The target is small ribosomal subunit protein uS19 from Candidatus Vidania fulgoroideae.

Target sequence: MKFCDFKLLKKINNYYEGKIKFIKTWSRSSTILPKFVGLTIFVHNGKKHIPVYVSENMIGYKIGEFSHTKISPKHKK

Starting antibody Fv, numbered sequentially along each chain: VH: EVKLEESGGGLVQAGGSMKLSCVASGFTFSDYFMNWVRQSPEKGLEWVAEIRTKRFSYATHYAESVKGRFSISRDDSRSTVYLQMNNLRAEDTGIYYCTRNNEEIKVVFEYWGQGTSVTVSS VL: DIVLTQSPASLAVSPGQRATISCRPSESPSEDEEYLMNWFQQKPGQPPKLLIYADFLLASGVPARFTGSGSGTDFSLNIHPMEEDDIAMYFCQQVTDTSYTFGGGTKLEIK

Here is the predicted structure of the unmutated complex.
């Protein structure tokens, strides 16, 4: 089974219901679901939250794969 | 070219009502969240109201200072967002800007109109 | 409610030098809260223009001499090198889960 963090799912639902203005998550390992398409999710990259605009071709991938770092090579992990 | 044109401002007595309009062009209006933001010398910039798109059930949100008195609405067929302002107070005086949020980063006020001036006399 | 305190209220900087504008939210987000910081420039007679969004990202067409940084209750906008075209008011804006809040502004002038 593919993992998706329950806190992220709750935030997605709250966003659709108009209860929150944006979606921020630390869960890089969460699988992108069809309900995510057309949303922007701010995903932590190890240092900062990076906006990830979700398209249909991203379904099934881990959302963290799209939250890239721009840290200089000296500071890369 | 993205254009936002506000209208409907002017002088109004305290306790009165006024309806602002913002006509949009140069983009697919129905795809974008829209906001009103006001500016005065005394209070600076102040967010007023937001309306979402049909996909999000046209959900509306209001600053606490205007909740219950102001109503934001939109007509996608006319590419127009409205602000109905009731029970106006002196502190509502300012320039009212219509803003379009970024399509992807929906919490970003990307484009602003030139504003329409509202003066509430006591 | 969050109050954003900008400092200084007014700043004069020589061309080629560094301008630093501070924005301090009255509180940090708790673990379950989400905040973002945006920055706007406003020239006389014009509406605000977006410079920086999501704490550090440059808006389209904004030169790299503008940088946003900070976290928690201490954010800054840096302009280096300062140019005459940068004379304007600068506003921070915090996005919370439920609202948008602007700082009081900083006037930037040529020294």
């Amino acid at each position: 089974m593919k993992f998706c963090d329950f806190k992220l799912l709750k935030k997605i639902n709250n966003y659709y219901e108009g209860k929150i203005k944006f979606i921020k998550t630390w869960s890089r390992s969460s699988t992108i679901l069809p309900k995510f398409v057309g949303l922007t999710i701010f995903v932590h990259n190890g240092k900062k939250h990076i906006p990830v605009y979700v398209s249909e071709n991203m379904i099934g991938y881990k959302i963290g794969e799209f939250s890239h770092t721009k840290i200089s090579p000296k500071h890369k992990k | 070219e993205v254009k936002l044109e506000e209208s409907g401002g002017g002088l109004v007595q305290a306790g009165g009502s006024m309806k602002l309009s913002c006509v949009a062009s140069g983009f697919t209006f129905s795809d974008y969240f829209m906001n009103w933001v006001r500016q005065s010398p005394e209070k600076g910039l102040e967010w007023v109201a937001e309306i979402r798109t049909k996909r999000f059930s046209y959900a509306t949100h209001y600053a606490e200072s205007v909740k219950g008195r102001f109503s934001i609405s939109r007509d996608d067929s006319r590419s127009t967002v409205y602000l109905q302002m009731n029970n106006l107070r002196a502190e509502d005086t300012g320039i009212y800007y219509c803003t379009r949020n970024n399509e992807e980063i929906k919490v970003v006020f990307e484009y602003w109109g030139q504003g329409t001036s509202v003066t509430v006399s006591s | 409610d969050i109050v954003l305190t900008q400092s200084p209220a007014s700043l004069a900087v020589s061309p080629g030098q560094r301008a630093t504008i501070s924005c301090r939210p009255s509180e940090s987000p708790s673990e379950d809260e989400e905040y973002l910081m945006n920055w706007f420039q406003q020239k006389p007679g014009q509406p605000p223009k977006l410079l920086i969004y999501a704490d550090f990202l440059l808006a389209s067409g904004v030169p790299a001499r503008f940088t946003g940084s900070g976290s928690g209750t201490d954010f800054s906008l840096n302009i280096h090198p300062m140019e005459e075209d940068d004379i304007a008011m600068y506003f921070c804006q915090q996005v919370t889960d439920t609202s948008y809040t602007f700082g009081g502004g900083t006037k930037l002038e040529i020294k």

All structures and effects here are computed, not measured, with each outcome drawn from comparing predicted interfaces.

## Variant 1: VH 33

Problem: VH Phe33, in CDR-H1, only grazes target Tyr15. What does F33Y do?

Solution: The mutation is predicted to be neutral. Tyr33 rests against target Tyr15 and hydrogen-bonds to it, perhaps gaining no more than it loses in bonds to water. Phe33 stays.

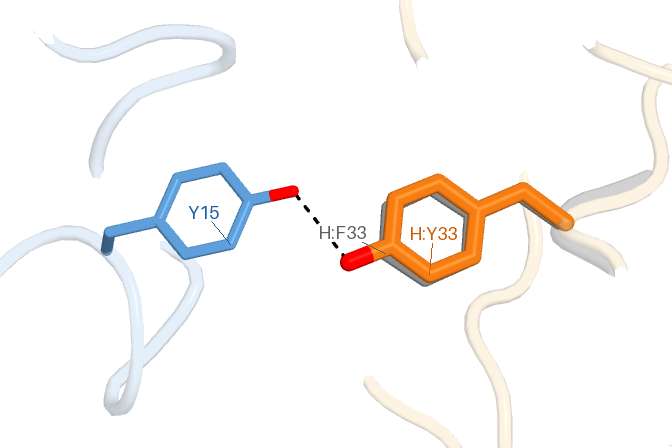
VH F33Y beside target Tyr15, with the old side chain gray, the new one orange and target residues blue. Dashes in these pictures mark polar contacts in a single prediction; the discussion ignores those that don't recur across predictions.

## Variant 2: VH 104 and VL 100

Problem: VH Glu104 (CDR-H3) touches target Tyr53 and makes a backbone hydrogen bond to target Thr40. VL Tyr100 (CDR-L3) lies against target Lys21. How do VH E104M and VL Y100D fare together?

Solution: Predicted binding is weaker, and both are dropped. The pose is too uncertain to reveal contacts, and the two effects cannot be separated.

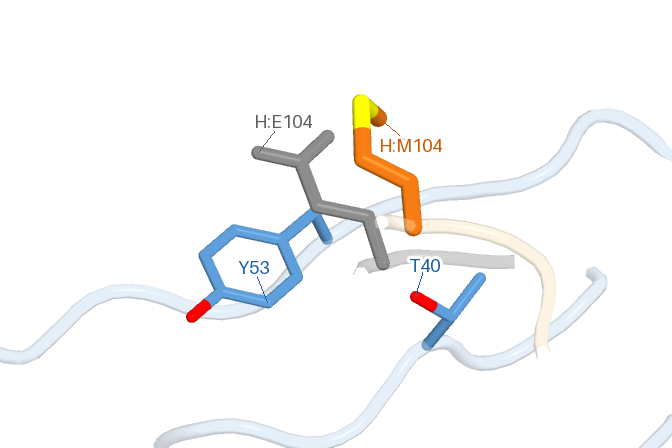
VH E104M with target Thr40 and Tyr53.

## Variant 3: VL 97 and 99

Problem: In CDR-L3, Asp97 touches target Ile20 and forms a backbone-to-backbone hydrogen bond with target Lys21, which VL Ser99 just brushes. What follows from D97S with S99R?

Solution: Predicted binding is about unchanged, so neither is kept. Ser97 loses Ile20 but retains the backbone bond, which needs no particular side chain. Arg99 hardly reaches Lys21, while VH His61 gains a hydrogen bond to it.

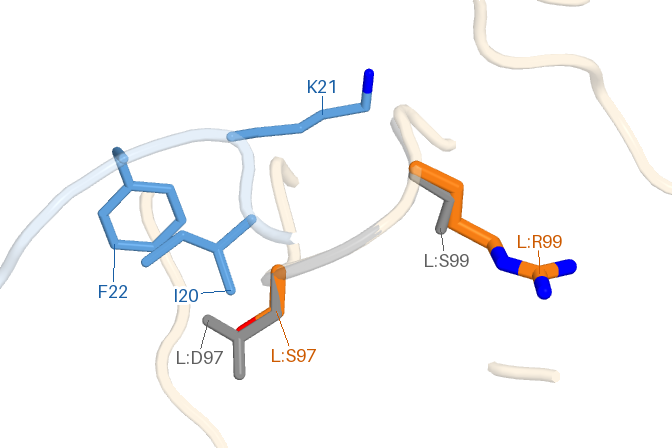
VL D97S and S99R with target Ile20, Lys21 and Phe22.

## Variant 4: VL 54 and 97

Problem: VL Ala54 (CDR-L2) skims target Phe42, and VL Asp97 meets target Ile20 and Lys21. What if A54V and D97E each enlarge a side chain?

Solution: The calculation disfavors the pair, which is discarded. Without a reliable pose, the cause stays unclear.

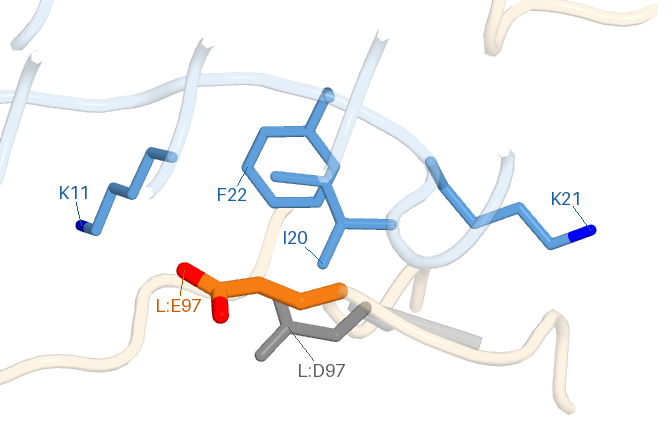
VL D97E with target Lys11, Ile20, Lys21 and Phe22.

## Variant 5: VH 107

Problem: VH Val107, in CDR-H3, sits against target Lys21 and Phe22. What does the extra carbon of V107I do?

Solution: This variant is predicted to bind more tightly and becomes the best design so far. Ile107 keeps both contacts and reaches target Phe42, probably filling space beside the two rings. VH His61 also hydrogen-bonds to Lys21, but it did so in neutral variant 3 too.

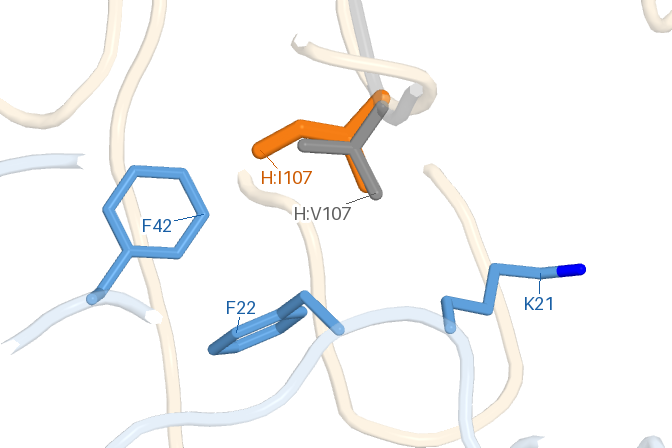
VH V107I with target Lys21, Phe22 and Phe42.

## Variant 6: VL 36

Problem: VL Leu36 (CDR-L1) nestles against target Phe22 and Phe42. How does L36Y affect binding?

Solution: Predicted binding is far weaker, so Leu36 stays. No dependable pose emerges. A rigid ring with a polar tip may suit this hydrophobic patch less well than leucine.

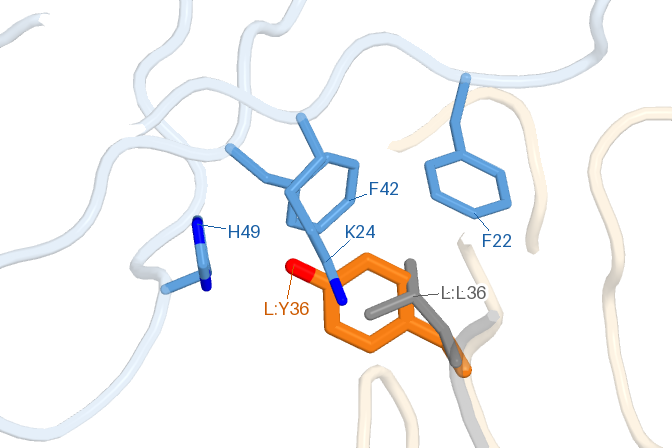
VL L36Y with target Phe22, Lys24, Phe42 and His49.

## Variant 7: VH 104

Problem: VH Glu104 touches Tyr53 and bonds through its backbone to Thr40, both on target strands. What happens when E104K reverses its charge?

Solution: The calculation strongly favors it, giving a new best design so far. Lys104 makes the same contacts, so they do not explain the gain. Nor does overall charge, since the target is already rich in lysine.

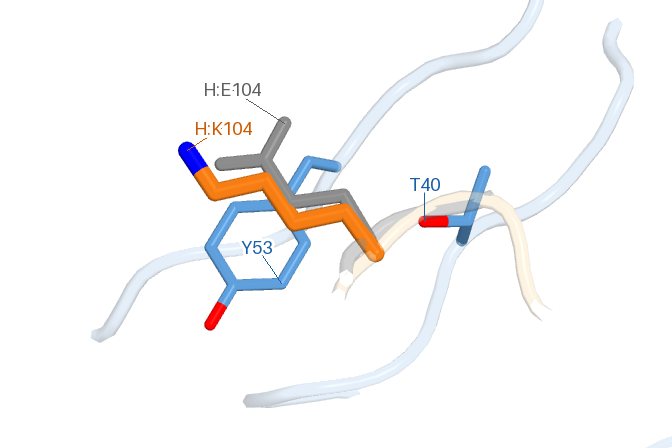
VH E104K with target Thr40 and Tyr53.

## Variant 8: VH 107

Problem: VH Ile107 contacts target Lys21, Phe22 and Phe42. What is the effect of I107Y?

Solution: It is predicted to be highly deleterious, and Ile107 remains. The binder cannot be placed with confidence. Given the gain from valine to isoleucine, the site probably has room for one more carbon but not for a phenol ring.

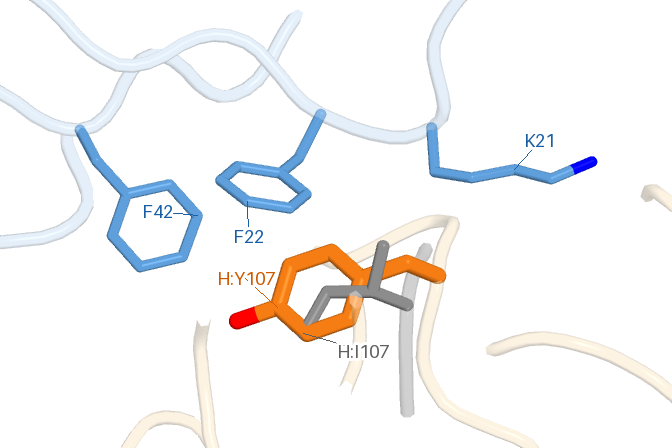
VH I107Y with target Lys21, Phe22 and Phe42.

## Variant 9: VH 59 and 105

Problem: VH Ala59 (CDR-H2) grazes target Gly18, while VH Ile105 (CDR-H3) covers target Thr40 and Pro51. What do A59F and I105S do together?

Solution: The variant is predicted to bind much more weakly and is set aside. Phe59 meets target Glu17 and Gly18, but Ser105 makes no lasting contact. VH Lys106 engages target Tyr15, Lys21 and Phe22, while VH Ile107 loses all its partners. CDR-H3 seems to have shifted, possibly for want of a hydrophobic anchor at 105, though A59F may contribute.

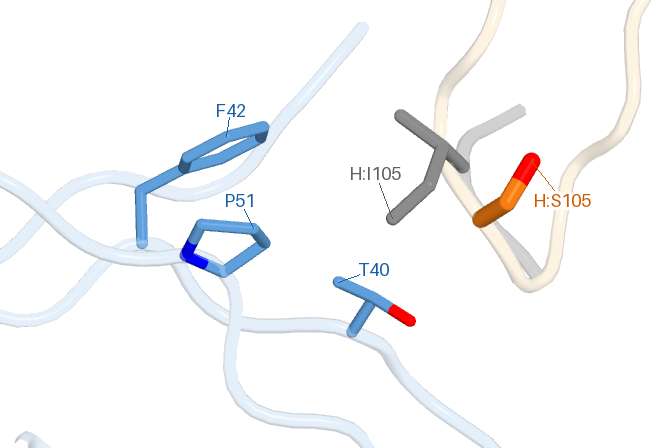
VH I105S with target Thr40, Phe42 and Pro51.

## Variant 10: VL 57

Problem: VL Leu57, in CDR-L2, leans on target Pro51. How does L57F compare?

Solution: Predicted binding is weaker, and leucine is retained. Phe57 keeps Pro51 and adds target Ile50, so the contacts give no reason for the decline.

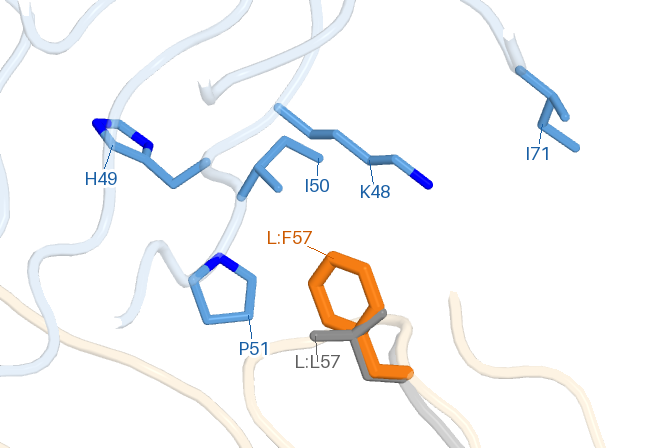
VL L57F with target Lys48, His49, Ile50 and Pro51.

## Variant 11: VH 106 and VL 34

Problem: VH Lys106 (CDR-H3) scarcely meets target Tyr15. VL Glu34 (CDR-L1) now forms a salt bridge with target Lys11 and touches target Phe22, Lys24 and Trp26. What comes of VH K106R with VL E34D?

Solution: The pair is predicted to be beneficial, and both join the best design so far. Arg106 hydrogen-bonds to the backbone of target Gly38. The shorter Asp34 gives up Trp26 but keeps the salt bridge and other contacts. Either mutation, or both, could account for the gain.

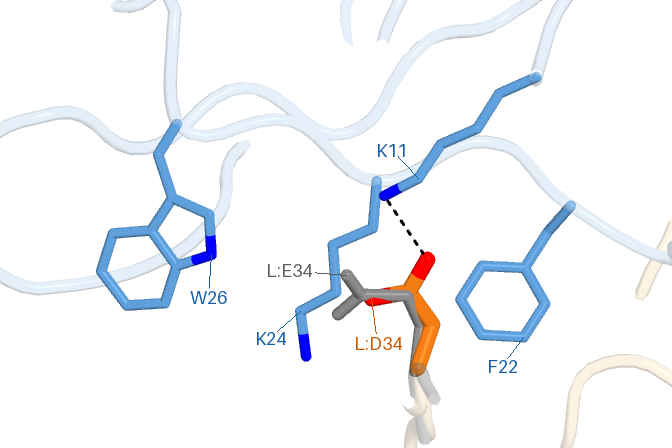
VL E34D with target Lys11, Phe22, Lys24 and Trp26.

## Variant 12: VL 95

Problem: VL Val95, in CDR-L3, abuts target Phe22. What does V95F change?

Solution: The calculation strongly disfavors it, so Val95 stays. Phe95 still touches Phe22, but VH Phe56 loses target Leu39 and VH Ile105 loses target Pro51. VH Arg106 trades target Gly38 for Tyr15 and Lys21, and VH Glu103 gains a backbone bond to target Thr40. The ring's bulk probably displaces the VH loops.

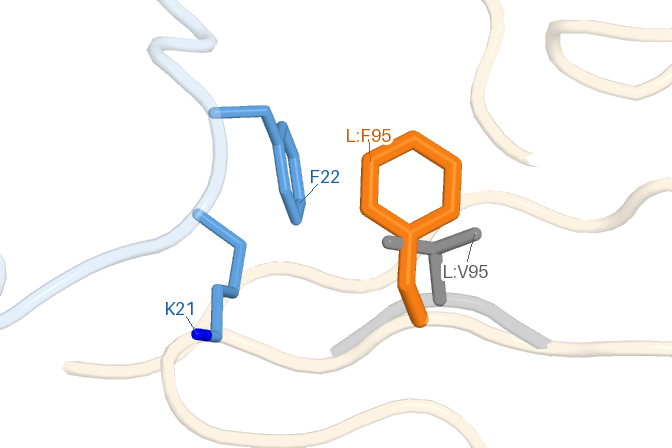
VL V95F with target Lys21 and Phe22.

## Variant 13: VL 34 and 97

Problem: VL Asp34 pairs with target Lys11 and touches target Phe22 and Lys24. VL Asp97 meets target Ile20 and Lys21. What happens with D34V and D97Y?

Solution: The variant is predicted to bind more weakly and is not kept. Val34 touches target Lys24 and Trp26 but cannot form a salt bridge. Tyr97 keeps its contacts and adds Phe22, and VH Ile105 picks up target Thr40. The missing charge pair is a plausible cause, though untested alone here.

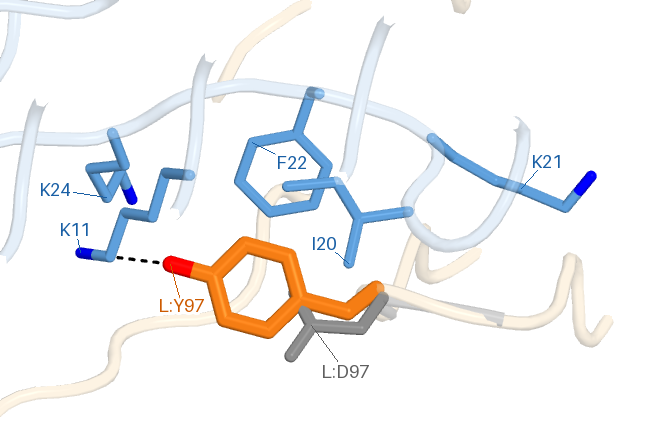
VL D97Y with target Lys11, Ile20, Lys21, Phe22 and Lys24.

## Variant 14: VH 106 and VL 34

Problem: VH Arg106 bonds to the backbone of target Gly38, and VL Asp34 pairs with target Lys11. How do two aromatic mutations, VH R106Y and VL D34W, fare?

Solution: Predicted binding is much weaker, and both are dropped. Tyr106 keeps the Gly38 bond and meets target Tyr15. Trp34 spreads over target Lys24, Trp26, Phe42 and His49, and bonds through its backbone to Lys24, as VL Tyr35 no longer does. The salt bridge and VL Asp97's contact with target Ile20 disappear. These losses may outweigh the new contacts, including those of VH Phe33 and His61.

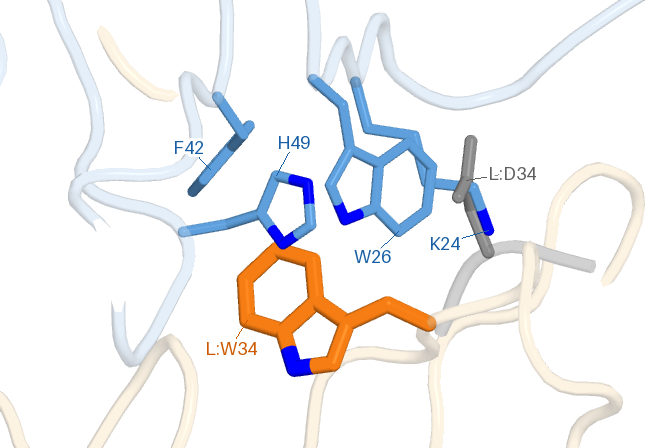
VL D34W with target Lys24, Trp26, Phe42 and His49, the old binder laid onto the new pose.

## Variant 15: VL 34

Problem: VL Asp34 contacts target Lys11, Phe22 and Lys24. What does D34L do alone?

Solution: It is predicted to be deleterious, so Asp34 remains. Leu34 keeps Phe22 and Lys24 and adds target His49, but loses the salt bridge. All three variants with an uncharged residue here fall behind, suggesting that the charge matters more than extra hydrophobic contact.

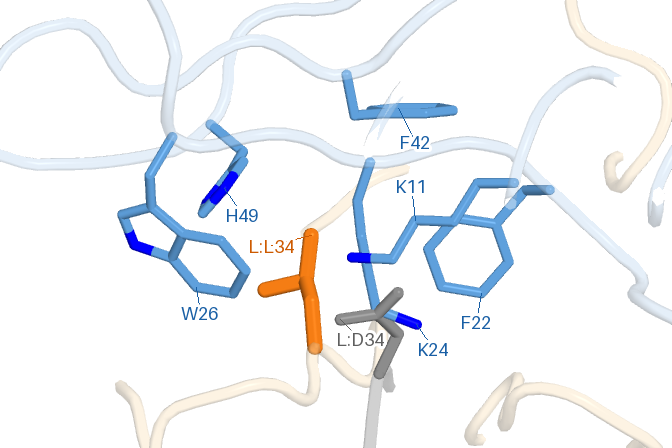
VL D34L with target Lys11, Phe22, Lys24 and His49.

## Variant 16: VH 50 and VL 36

Problem: VH Glu50 (CDR-H2) forms a salt bridge with target Lys21, and VL Leu36 touches target Phe22 and Phe42. What results from VH E50Y with VL L36Y?

Solution: The pair is disfavored by the calculation, and neither is kept. Tyr50 lies along Lys21 without balancing its charge, and VH His61 switches its hydrogen bond from target Gly18 to Lys21. Tyr36 retains both rings and adds target Lys24. The lost salt bridge may be costly, but L36Y was already disfavored alone.

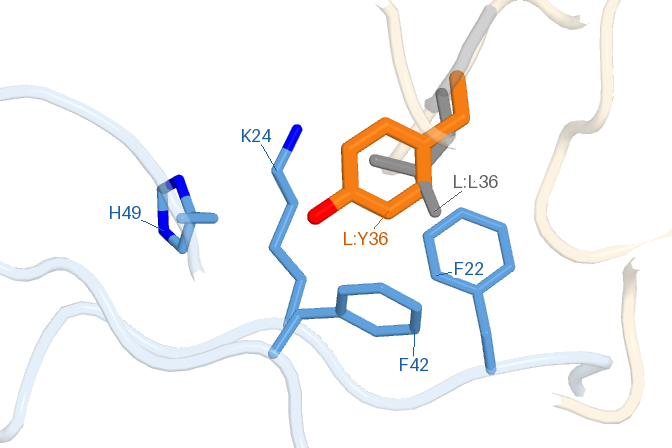
VL L36Y with target Phe22, Lys24, Phe42 and His49.

## The final design

The overall best is variant 11, carrying VH E104K, K106R and V107I with VL E34D. Its interface is modelled with confidence, and its predicted binding is far stronger than the starting design's.

Final sequence: VH: EVKLEESGGGLVQAGGSMKLSCVASGFTFSDYFMNWVRQSPEKGLEWVAEIRTKRFSYATHYAESVKGRFSISRDDSRSTVYLQMNNLRAEDTGIYYCTRNNEKIRIVFEYWGQGTSVTVSS VL: DIVLTQSPASLAVSPGQRATISCRPSESPSEDEDYLMNWFQQKPGQPPKLLIYADFLLASGVPARFTGSGSGTDFSLNIHPMEEDDIAMYFCQQVTDTSYTFGGGTKLEIK

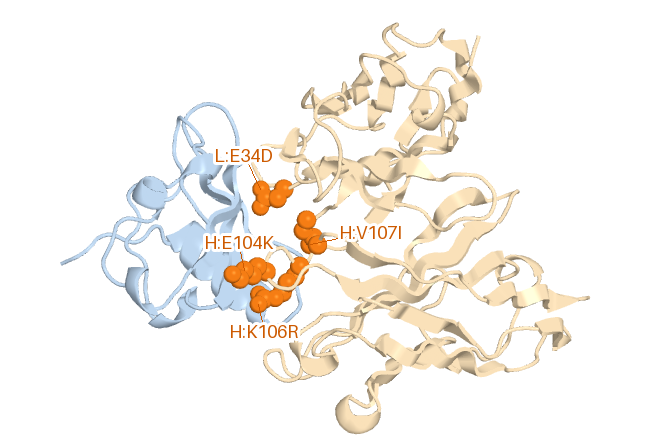
The final complex, with the target pale blue, the binder pale orange and side chains that differ from the start as orange spheres.

## What this target wants

The predictions favor moderately sized aliphatic side chains around target Phe22 and Phe42: VH Ile107, VL Leu36 and VL Val95. Aromatic replacements were disfavored at all three. Near target Pro51, they favor keeping VL Leu57 and probably VH Ile105.

They also favor an acid at VL 34 facing target Lys11 and, less certainly, VH Glu50 facing target Lys21. Lysine is strongly preferred to glutamate at VH 104, for reasons the contacts leave open. Arginine at VH 106 reaches the backbone of target Gly38, though its benefit was never isolated.

Backbone hydrogen bonds from VH 104, VL 35 and VL 97 to target Thr40, Lys24 and Lys21 help carry the modelled interface, as do the untested VH Arg52, Arg55 and Phe56 around target Tyr15, Tyr16 and Val37 to Leu39. The calculations argue against giving up salt bridges or adding bulk merely to touch more of the target.